The target is a tetratricopeptide repeat protein from Pseudomonas viridiflava.

Target sequence: AQWFSKAAEQGHAKAQRQLAILYYKGNGVGANDQQAFIWASKAGAQGDAEALTLLGTLNFRGKGTPANPQNAVKLLTQAANAGDGLAFEMLGAANLHGTGIPKDVPTALRWYT

Starting minibinder: MDVEKFTIEELEAFIVFYERRGGPRAMLRAFSALFGDDDDDDSEESYRRKYRTARRLLRRRRQ

A model of the two together, with the target as the first chain:
């Protein structure tokens, strides 16, 4: 954790992403949605795909930031375009479920295939 | 999530997800991340069961 914090403060995107994940899950540190949001935002601004996925998750659920499902879909789309497989699955799931955004089964299928 | 209430199209999409995107593990990850499941949706086993149910229902409804 200490090594991630130092590298993250120096601007290293992978360290920022890892720190965000640690705060989101509370793994080795106390869970802290605000810290998860801060670090995911920094890593996402540098284009880190997994950080964009986490940032999308935080926006969708309103963790560390007010819930904004439309912004979450934008962030998850960016993450998917950057190659993060979970973002594909989440976009499909969100469109299939229809909570927070309108249900759109054809769009869900496109993300799954 | 209650697959008994899905339309035919929703059942098809659920099945495609299960079969093409990593099965119950992928479903648990994606749906838990979005919706924070606390009940029947908190395990891979629950998604395997939903998959079996979805296939049975789709078969019936296609008549």
């Amino acid at each position: 954790a200490q090594w991630f914090s130092k590298a993250a403060e120096q601007g290293h995107a992978k360290a920022q992403r890892q720190l965000a994940i640690l705060y989101y899950k509370g793994n080795g540190v106390g869970a802290n949605d605000q810290q998860a949001f801060i670090w995911a935002s920094k890593a996402g601004a540098q284009g880190d795909a997994e950080a964009l996925t986490l940032l999308g998750t935080l926006n969708f659920r309103g963790k560390g930031t007010p819930a904004n499902p439309q912004n979450a879909v934008k962030l998850l789309t960016q993450a998917a375009n950057a190659g993060d497989g979970l973002a594909f699955e989440m976009l499909g799931a969100a469109n299939l479920h229809g909570t927070g955004i309108p249900k759109d089964v054809p769009t869900a299928l496109r993300w799954y295939t | 999530m209650d697959v008994e209430k899905f339309t035919i199209e929703e059942l098809e999409a659920f099945i495609v997800f299960y079969e093409r995107r990593g099965g119950p593990r992928a479903m648990l990850r994606a749906f838990s991340a979005l919706f924070g499941d606390d009940d029947d949706d908190d395990s891979e086993e629950s998604y395997r069961r939903k998959y079996r149910t979805a296939r049975r229902l789709l078969r019936r409804r296609r008549q």

All structures here are predicted, and every verdict on binding is computed from their interfaces rather than measured.

What does p.Ala13Val + p.Arg21Val do to the starting binder, whose Ala13 rests on target Leu109 and whose Arg21 forms a salt bridge with target Glu89 and lies against Tyr112?

Result: The design is predicted to bind more weakly, so the start remains the running best. Val13 reaches target Leu96, Val105, Ala108 and Leu109, while Val21 only packs against Glu89. Losing the charge pair may outweigh the added hydrophobic contact, though the edits are not separated here.

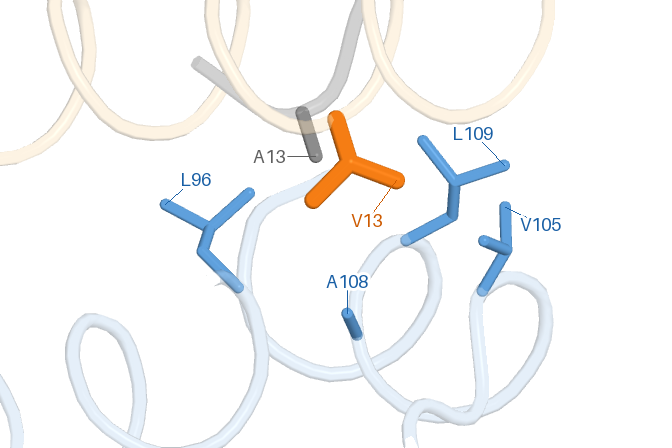
The p.Ala13Val edit beside target Leu96, Val105, Ala108 and Leu109, with the old side chain gray, the new one orange and target residues blue. Here and below, any dashes link polar atoms that lie close in one sampled model; the text follows the consensus of the predictions, so the two can differ.

How does p.Glu10Asp fare, given that Glu10, in the binder's first helix, touches target Leu96 and Lys103 and forms a salt bridge with the lysine?

Result: The modelled interaction gets weaker. Asp10 keeps the salt bridge but no longer packs against either residue, suggesting that glutamate's extra methylene matters.

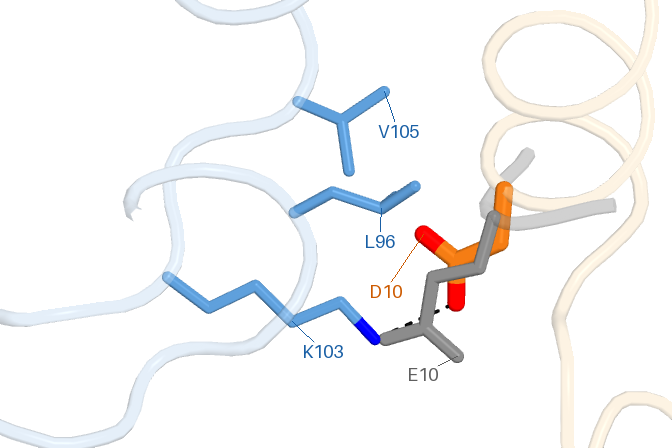
The p.Glu10Asp edit with target Leu96, Lys103 and Val105.

What about p.Arg29Leu + p.Ala33Gly in the binder's second helix, where Arg29 leans on target Leu86 and pairs with Glu89, and Ala33 sits against target Met90?

Result: The pair is predicted to be harmful. Leu29 only grazes Leu86, and Gly33 just brushes Met90 and its surroundings. The lost salt bridge, thinner packing and glycine's poor helix propensity could all contribute.

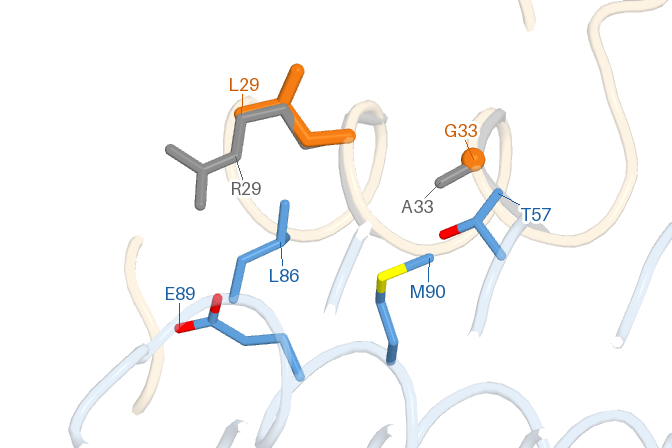
The p.Arg29Leu and p.Ala33Gly edits with target Thr57, Leu86, Glu89 and Met90.

What follows from p.Glu9Arg + p.Ala30Asp, when binder Glu9 hardly reaches target Val105 and binder Ala30 nestles against target Glu89 and Met90?

Result: Predicted binding is far weaker, and no reliable complex emerges. Asp30 would put a negative charge beside Glu89, a plausible cause, although Arg9 may share the blame.

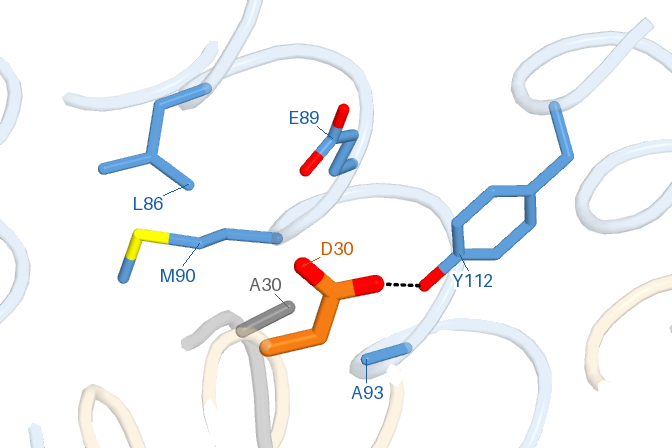
The p.Ala30Asp edit with target Leu86, Glu89, Met90, Ala93 and Tyr112.

How does the binder respond to p.Glu10Ser + p.Phe17Leu, replacing the glutamate that meets target Leu96 and Lys103 and the ring that lies on target Glu89 and Tyr112?

Result: It is predicted to bind more weakly. Ser10 makes no salt bridge and only skims its neighbors, while Leu17 keeps Tyr112 but loses Glu89. Shortening position 10 would fit the aspartate result, but either edit could be responsible.

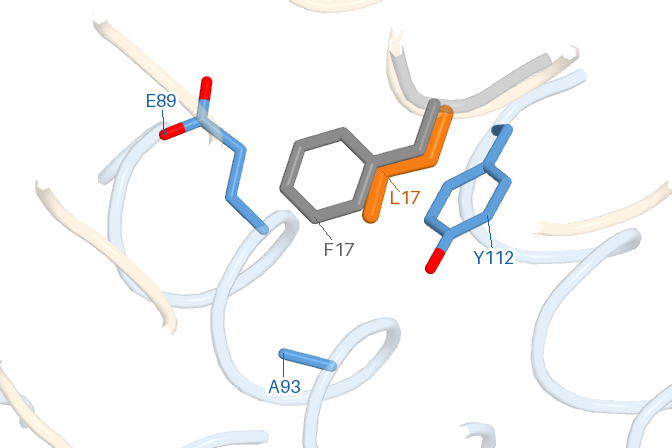
The p.Phe17Leu edit with target Glu89, Ala93 and Tyr112.

What is the effect of p.Phe14Asn + p.Arg21Ile, where binder Phe14 covers target Leu96 and binder Arg21 engages target Glu89 and Tyr112?

Result: The modelled interaction gets much weaker, with no dependable placement of the binder. Polar asparagine is a poor partner for leucine, and isoleucine cannot pair with a carboxylate, so both edits are suspects.

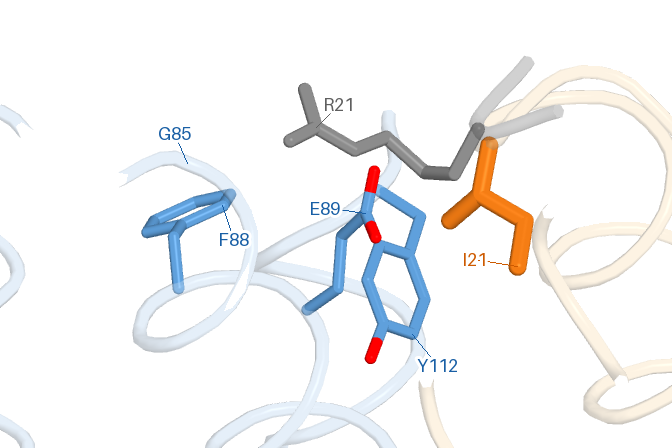
The p.Arg21Ile edit with target Gly85, Phe88, Glu89 and Tyr112.

What happens with p.Phe31Tyr, at a second-helix position where the binder's ring sits against target Ala93 and His97?

Result: This design is predicted to bind much more tightly and becomes the running best. Tyr31 keeps both contacts and adds a hydrogen bond to His97, the likely source of the gain. Nearby packing shifts too: binder Phe6 meets target His97, Ala13 meets Leu96 and Arg21 meets Phe88, while binder Phe14 leaves Leu96 and Phe35 leaves Phe60 and His97.

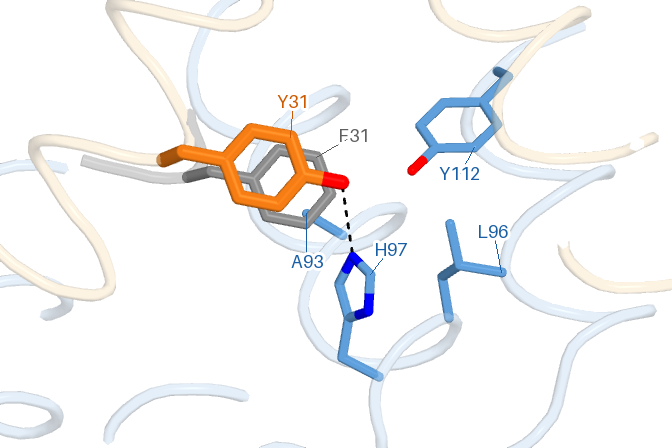
The p.Phe31Tyr edit with target Ala93, Leu96, His97 and Tyr112.

With Tyr31 in place, what does p.Val16Arg + p.Phe35Met do, given that binder Val16 touches target Leu109 and binder Phe35 touches target Thr99?

Result: These edits are predicted to be very harmful. Arg16 keeps Leu109, reaches Tyr112 and hydrogen-bonds to Thr113, whereas Met35 scarcely meets Thr99. Losing the ring or placing a charge beside leucine may be costly, but the contacts do not clearly explain so large a drop.

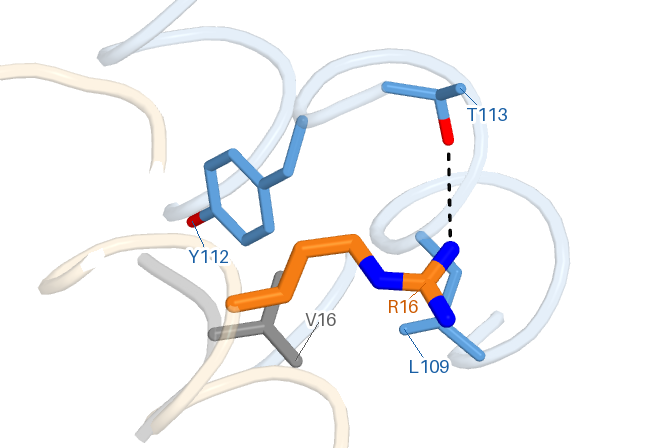
The p.Val16Arg edit with target Leu109, Tyr112 and Thr113.

How does p.Leu34Asp turn out, where the binder's leucine lies among target Phe60, Met90, Ala93 and Ala94?

Result: The design is predicted to bind far more weakly, and its position on the target becomes uncertain. This nonpolar patch probably cannot compensate a carboxylate for the water it would shed.

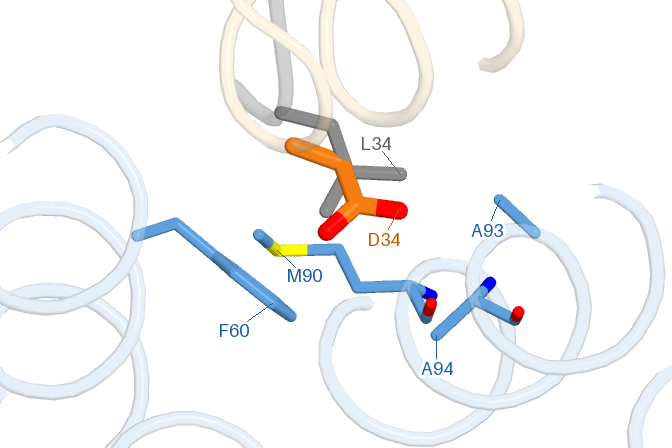
The p.Leu34Asp edit with target Phe60, Met90, Ala93 and Ala94.

What comes of p.Ala13Gln + p.Phe17Pro in the first helix, where binder Ala13 contacts target Leu96 and Leu109, and binder Phe17 contacts target Glu89 and Tyr112?

Result: The modelled interaction weakens sharply, leaving no trustworthy arrangement. Proline may break the helix, and glutamine brings a long polar side chain to a hydrophobic spot; their shares are unknown.

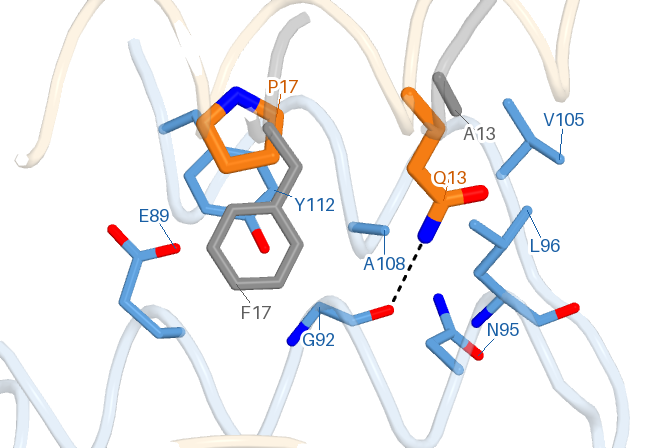
The p.Ala13Gln and p.Phe17Pro edits with target Glu89, Gly92, Asn95, Leu96, Val105, Ala108 and Tyr112.

What about p.Leu28Arg, at a position in the binder's second helix with no persistent target contact?

Result: The edit is predicted to be harmless but brings no gain, and it is not kept. Arg28 also stays clear of the target, which probably explains the indifference.

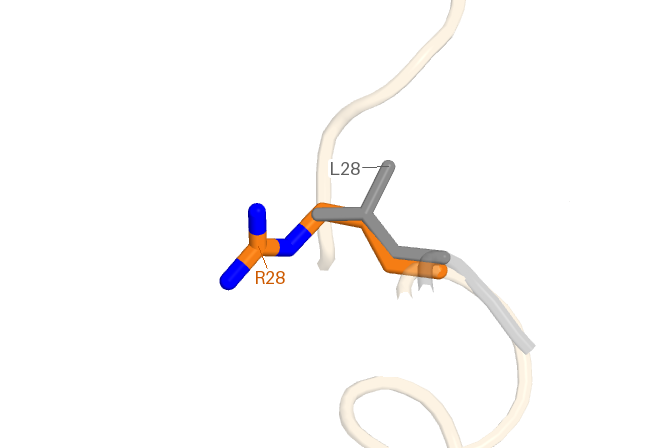
The p.Leu28Arg edit, with no target residue near enough to be drawn.

What does p.Arg21Ile do alone, now that binder Arg21 lies against target Phe88, Glu89 and Tyr112 and holds its salt bridge to Glu89?

Result: Predicted binding falls steeply, and the binder finds no convincing pose. This edit is enough by itself, presumably because short, branched isoleucine offers neither arginine's reach nor its polar tip.

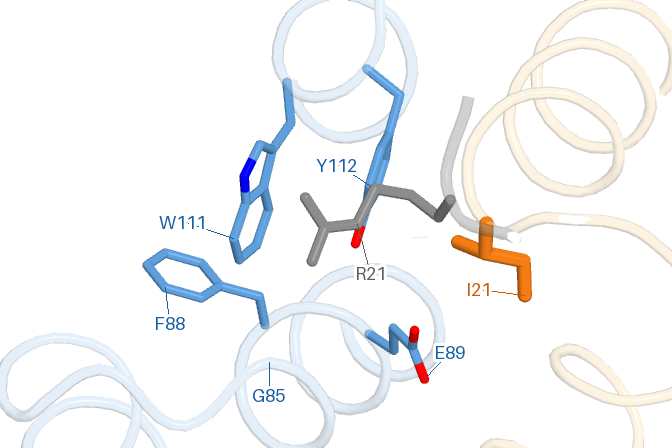
The p.Arg21Ile edit with target Gly85, Phe88, Glu89, Trp111 and Tyr112.

And p.Arg21Tyr, which puts a ring where the binder's arginine meets target Phe88, Glu89 and Tyr112?

Result: It is predicted to be strongly harmful. Tyr21 retains only Tyr112, and binder Ala13, Arg29 and Phe35 slip off target Leu109, Leu86 and Thr99, respectively. A ring with a hydroxyl apparently cannot stand in for the guanidinium group.

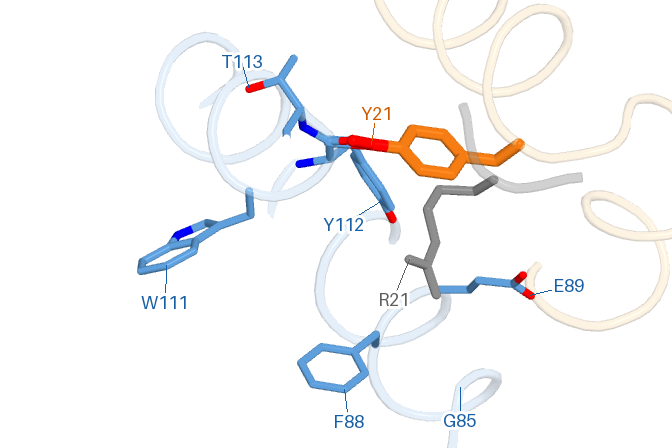
The p.Arg21Tyr edit with target Gly85, Phe88, Glu89, Trp111, Tyr112 and Thr113.

How does p.Ala13Val + p.Phe35Tyr compare with the running best, whose Ala13 touches target Leu96 and Leu109 and whose Phe35 rests on target Thr99?

Result: The modelled interaction gets stronger, and both edits join the running best. Val13 fills the space among target Leu96, Val105, Ala108, Leu109 and Tyr112, Tyr35 adds a hydrogen bond to Thr99, and binder Phe14 returns to Leu96. Either edit may help. The result also suggests that Val21 was the liability when Val13 first appeared.

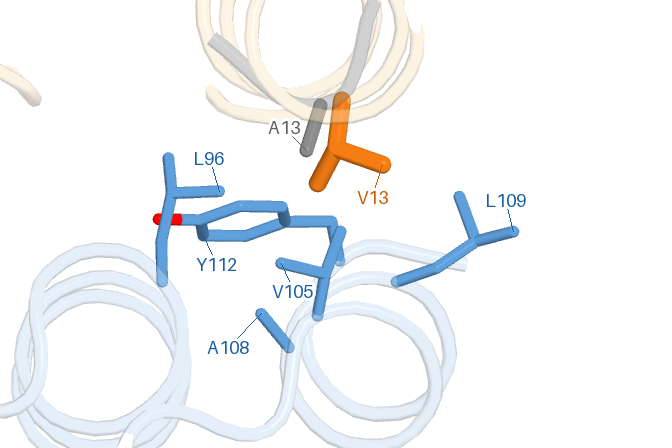
The p.Ala13Val edit with target Leu96, Val105, Ala108, Leu109 and Tyr112.

What happens with p.Glu9Asp + p.Arg21Lys, when binder Glu9 grazes target Val105 and binder Arg21 pairs with target Glu89 while touching Phe88 and Tyr112?

Result: The design is predicted to bind more weakly. Asp9 remains peripheral, while Lys21 keeps Tyr112 but loses Phe88 and the salt bridge. Positive charge alone seems insufficient here, although the lysine is not tested separately.

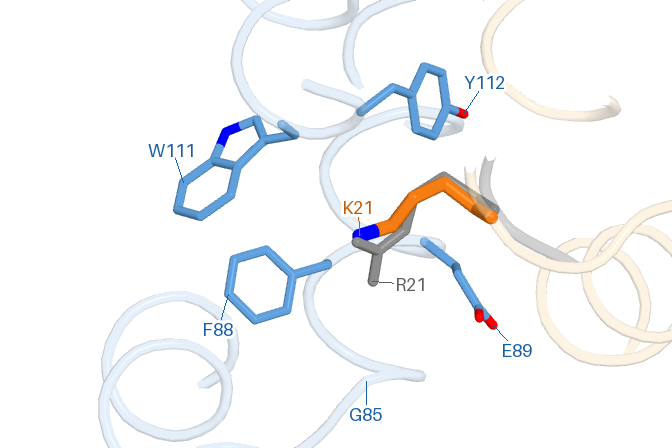
The p.Arg21Lys edit with target Gly85, Phe88, Glu89, Trp111 and Tyr112.

What is the outcome of p.Arg21Phe + p.Lys50Leu, combining the binder position beside target Phe88, Glu89 and Tyr112 with a third-helix lysine that has no lasting target contact?

Result: A much weaker interaction is predicted. Phe21 packs against all those neighbors but cannot form a salt bridge, and Leu50 stays away from the target. Losing arginine's polar tip is the likelier cause, though an effect of Leu50 on the binder's fold is possible.

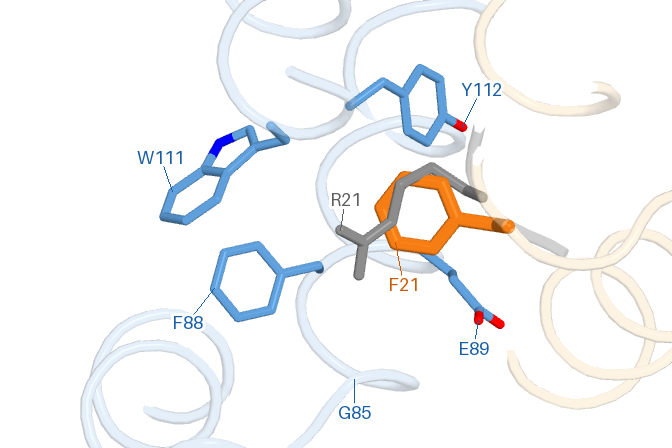
The p.Arg21Phe edit with target Gly85, Phe88, Glu89, Trp111 and Tyr112.

How does p.Phe17Ala + p.Leu34Ile fare, where binder Phe17 lies on target Glu89 and Tyr112, and binder Leu34 on target Phe60, Met90, Ala93 and Ala94?

Result: The pair is predicted to be helpful, and both edits are kept. Ala17 touches only Tyr112, and Ile34 only Phe60 and Met90. Binder Ala33 gains target Thr57, and binder Arg21 trades packing on Phe88 for packing on Glu89. The helices may settle more comfortably, but the contacts do not explain the gain or assign it to either edit.

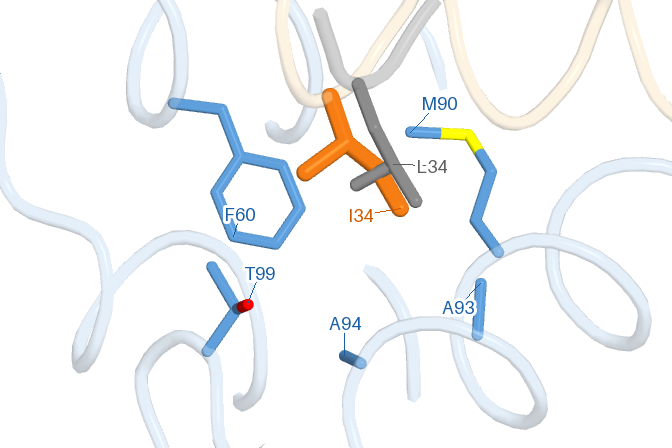
The p.Leu34Ile edit with target Phe60, Met90, Ala93, Ala94 and Thr99.

The best design overall carries p.Ala13Val + p.Phe17Ala + p.Phe31Tyr + p.Leu34Ile + p.Phe35Tyr. It has a confidently modelled interface and is predicted to bind far more tightly than the start.

Final sequence: MDVEKFTIEELEVFIVAYERRGGPRAMLRAYSAIYGDDDDDDSEESYRRKYRTARRLLRRRRQ

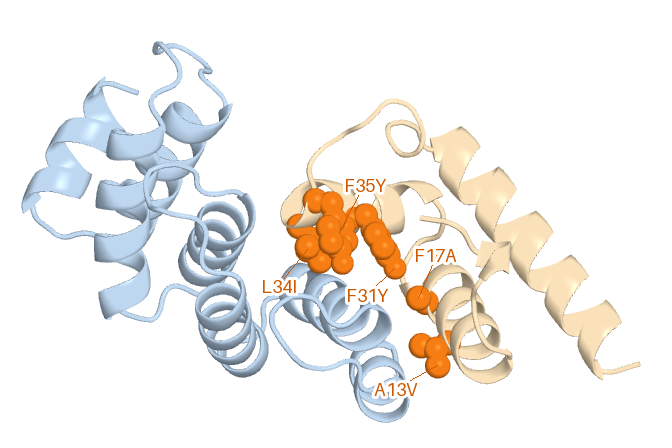
The final complex, with the target pale blue, the binder pale orange and side chains that differ from the start as orange spheres.

On the binder's first helix, the predictions favor nonpolar Val13, Phe14 and Val16 against the target surface around Leu96 and Leu109, with Glu10 long enough both to touch Leu96 and to pair with Lys103. Alanine suffices at binder position 17. Position 21 favors arginine, since every design replacing it fares worse. In the final model it hydrogen-bonds to the backbone of target Gly85 and packs on Glu89 and Tyr112 without the earlier salt bridge, so its value probably lies in reach and hydrogen bonding as well as charge.

On the second helix, the predictions favor Tyr31 hydrogen-bonded to target His97, the clearest single gain, and Tyr35 bonded to target Thr99. They also favor small alanines at binder positions 30 and 33 beside target Met90, Arg29 along target Leu86, and an aliphatic side chain at 34 against target Phe60 and Met90.

The predictions argue against aspartate at binder position 34, shortening Glu10 and replacing Arg21. On the less certain evidence of paired edits, they also discourage an acid at 30, polar residues at 13 or 14, and proline or glycine within the contacting helices.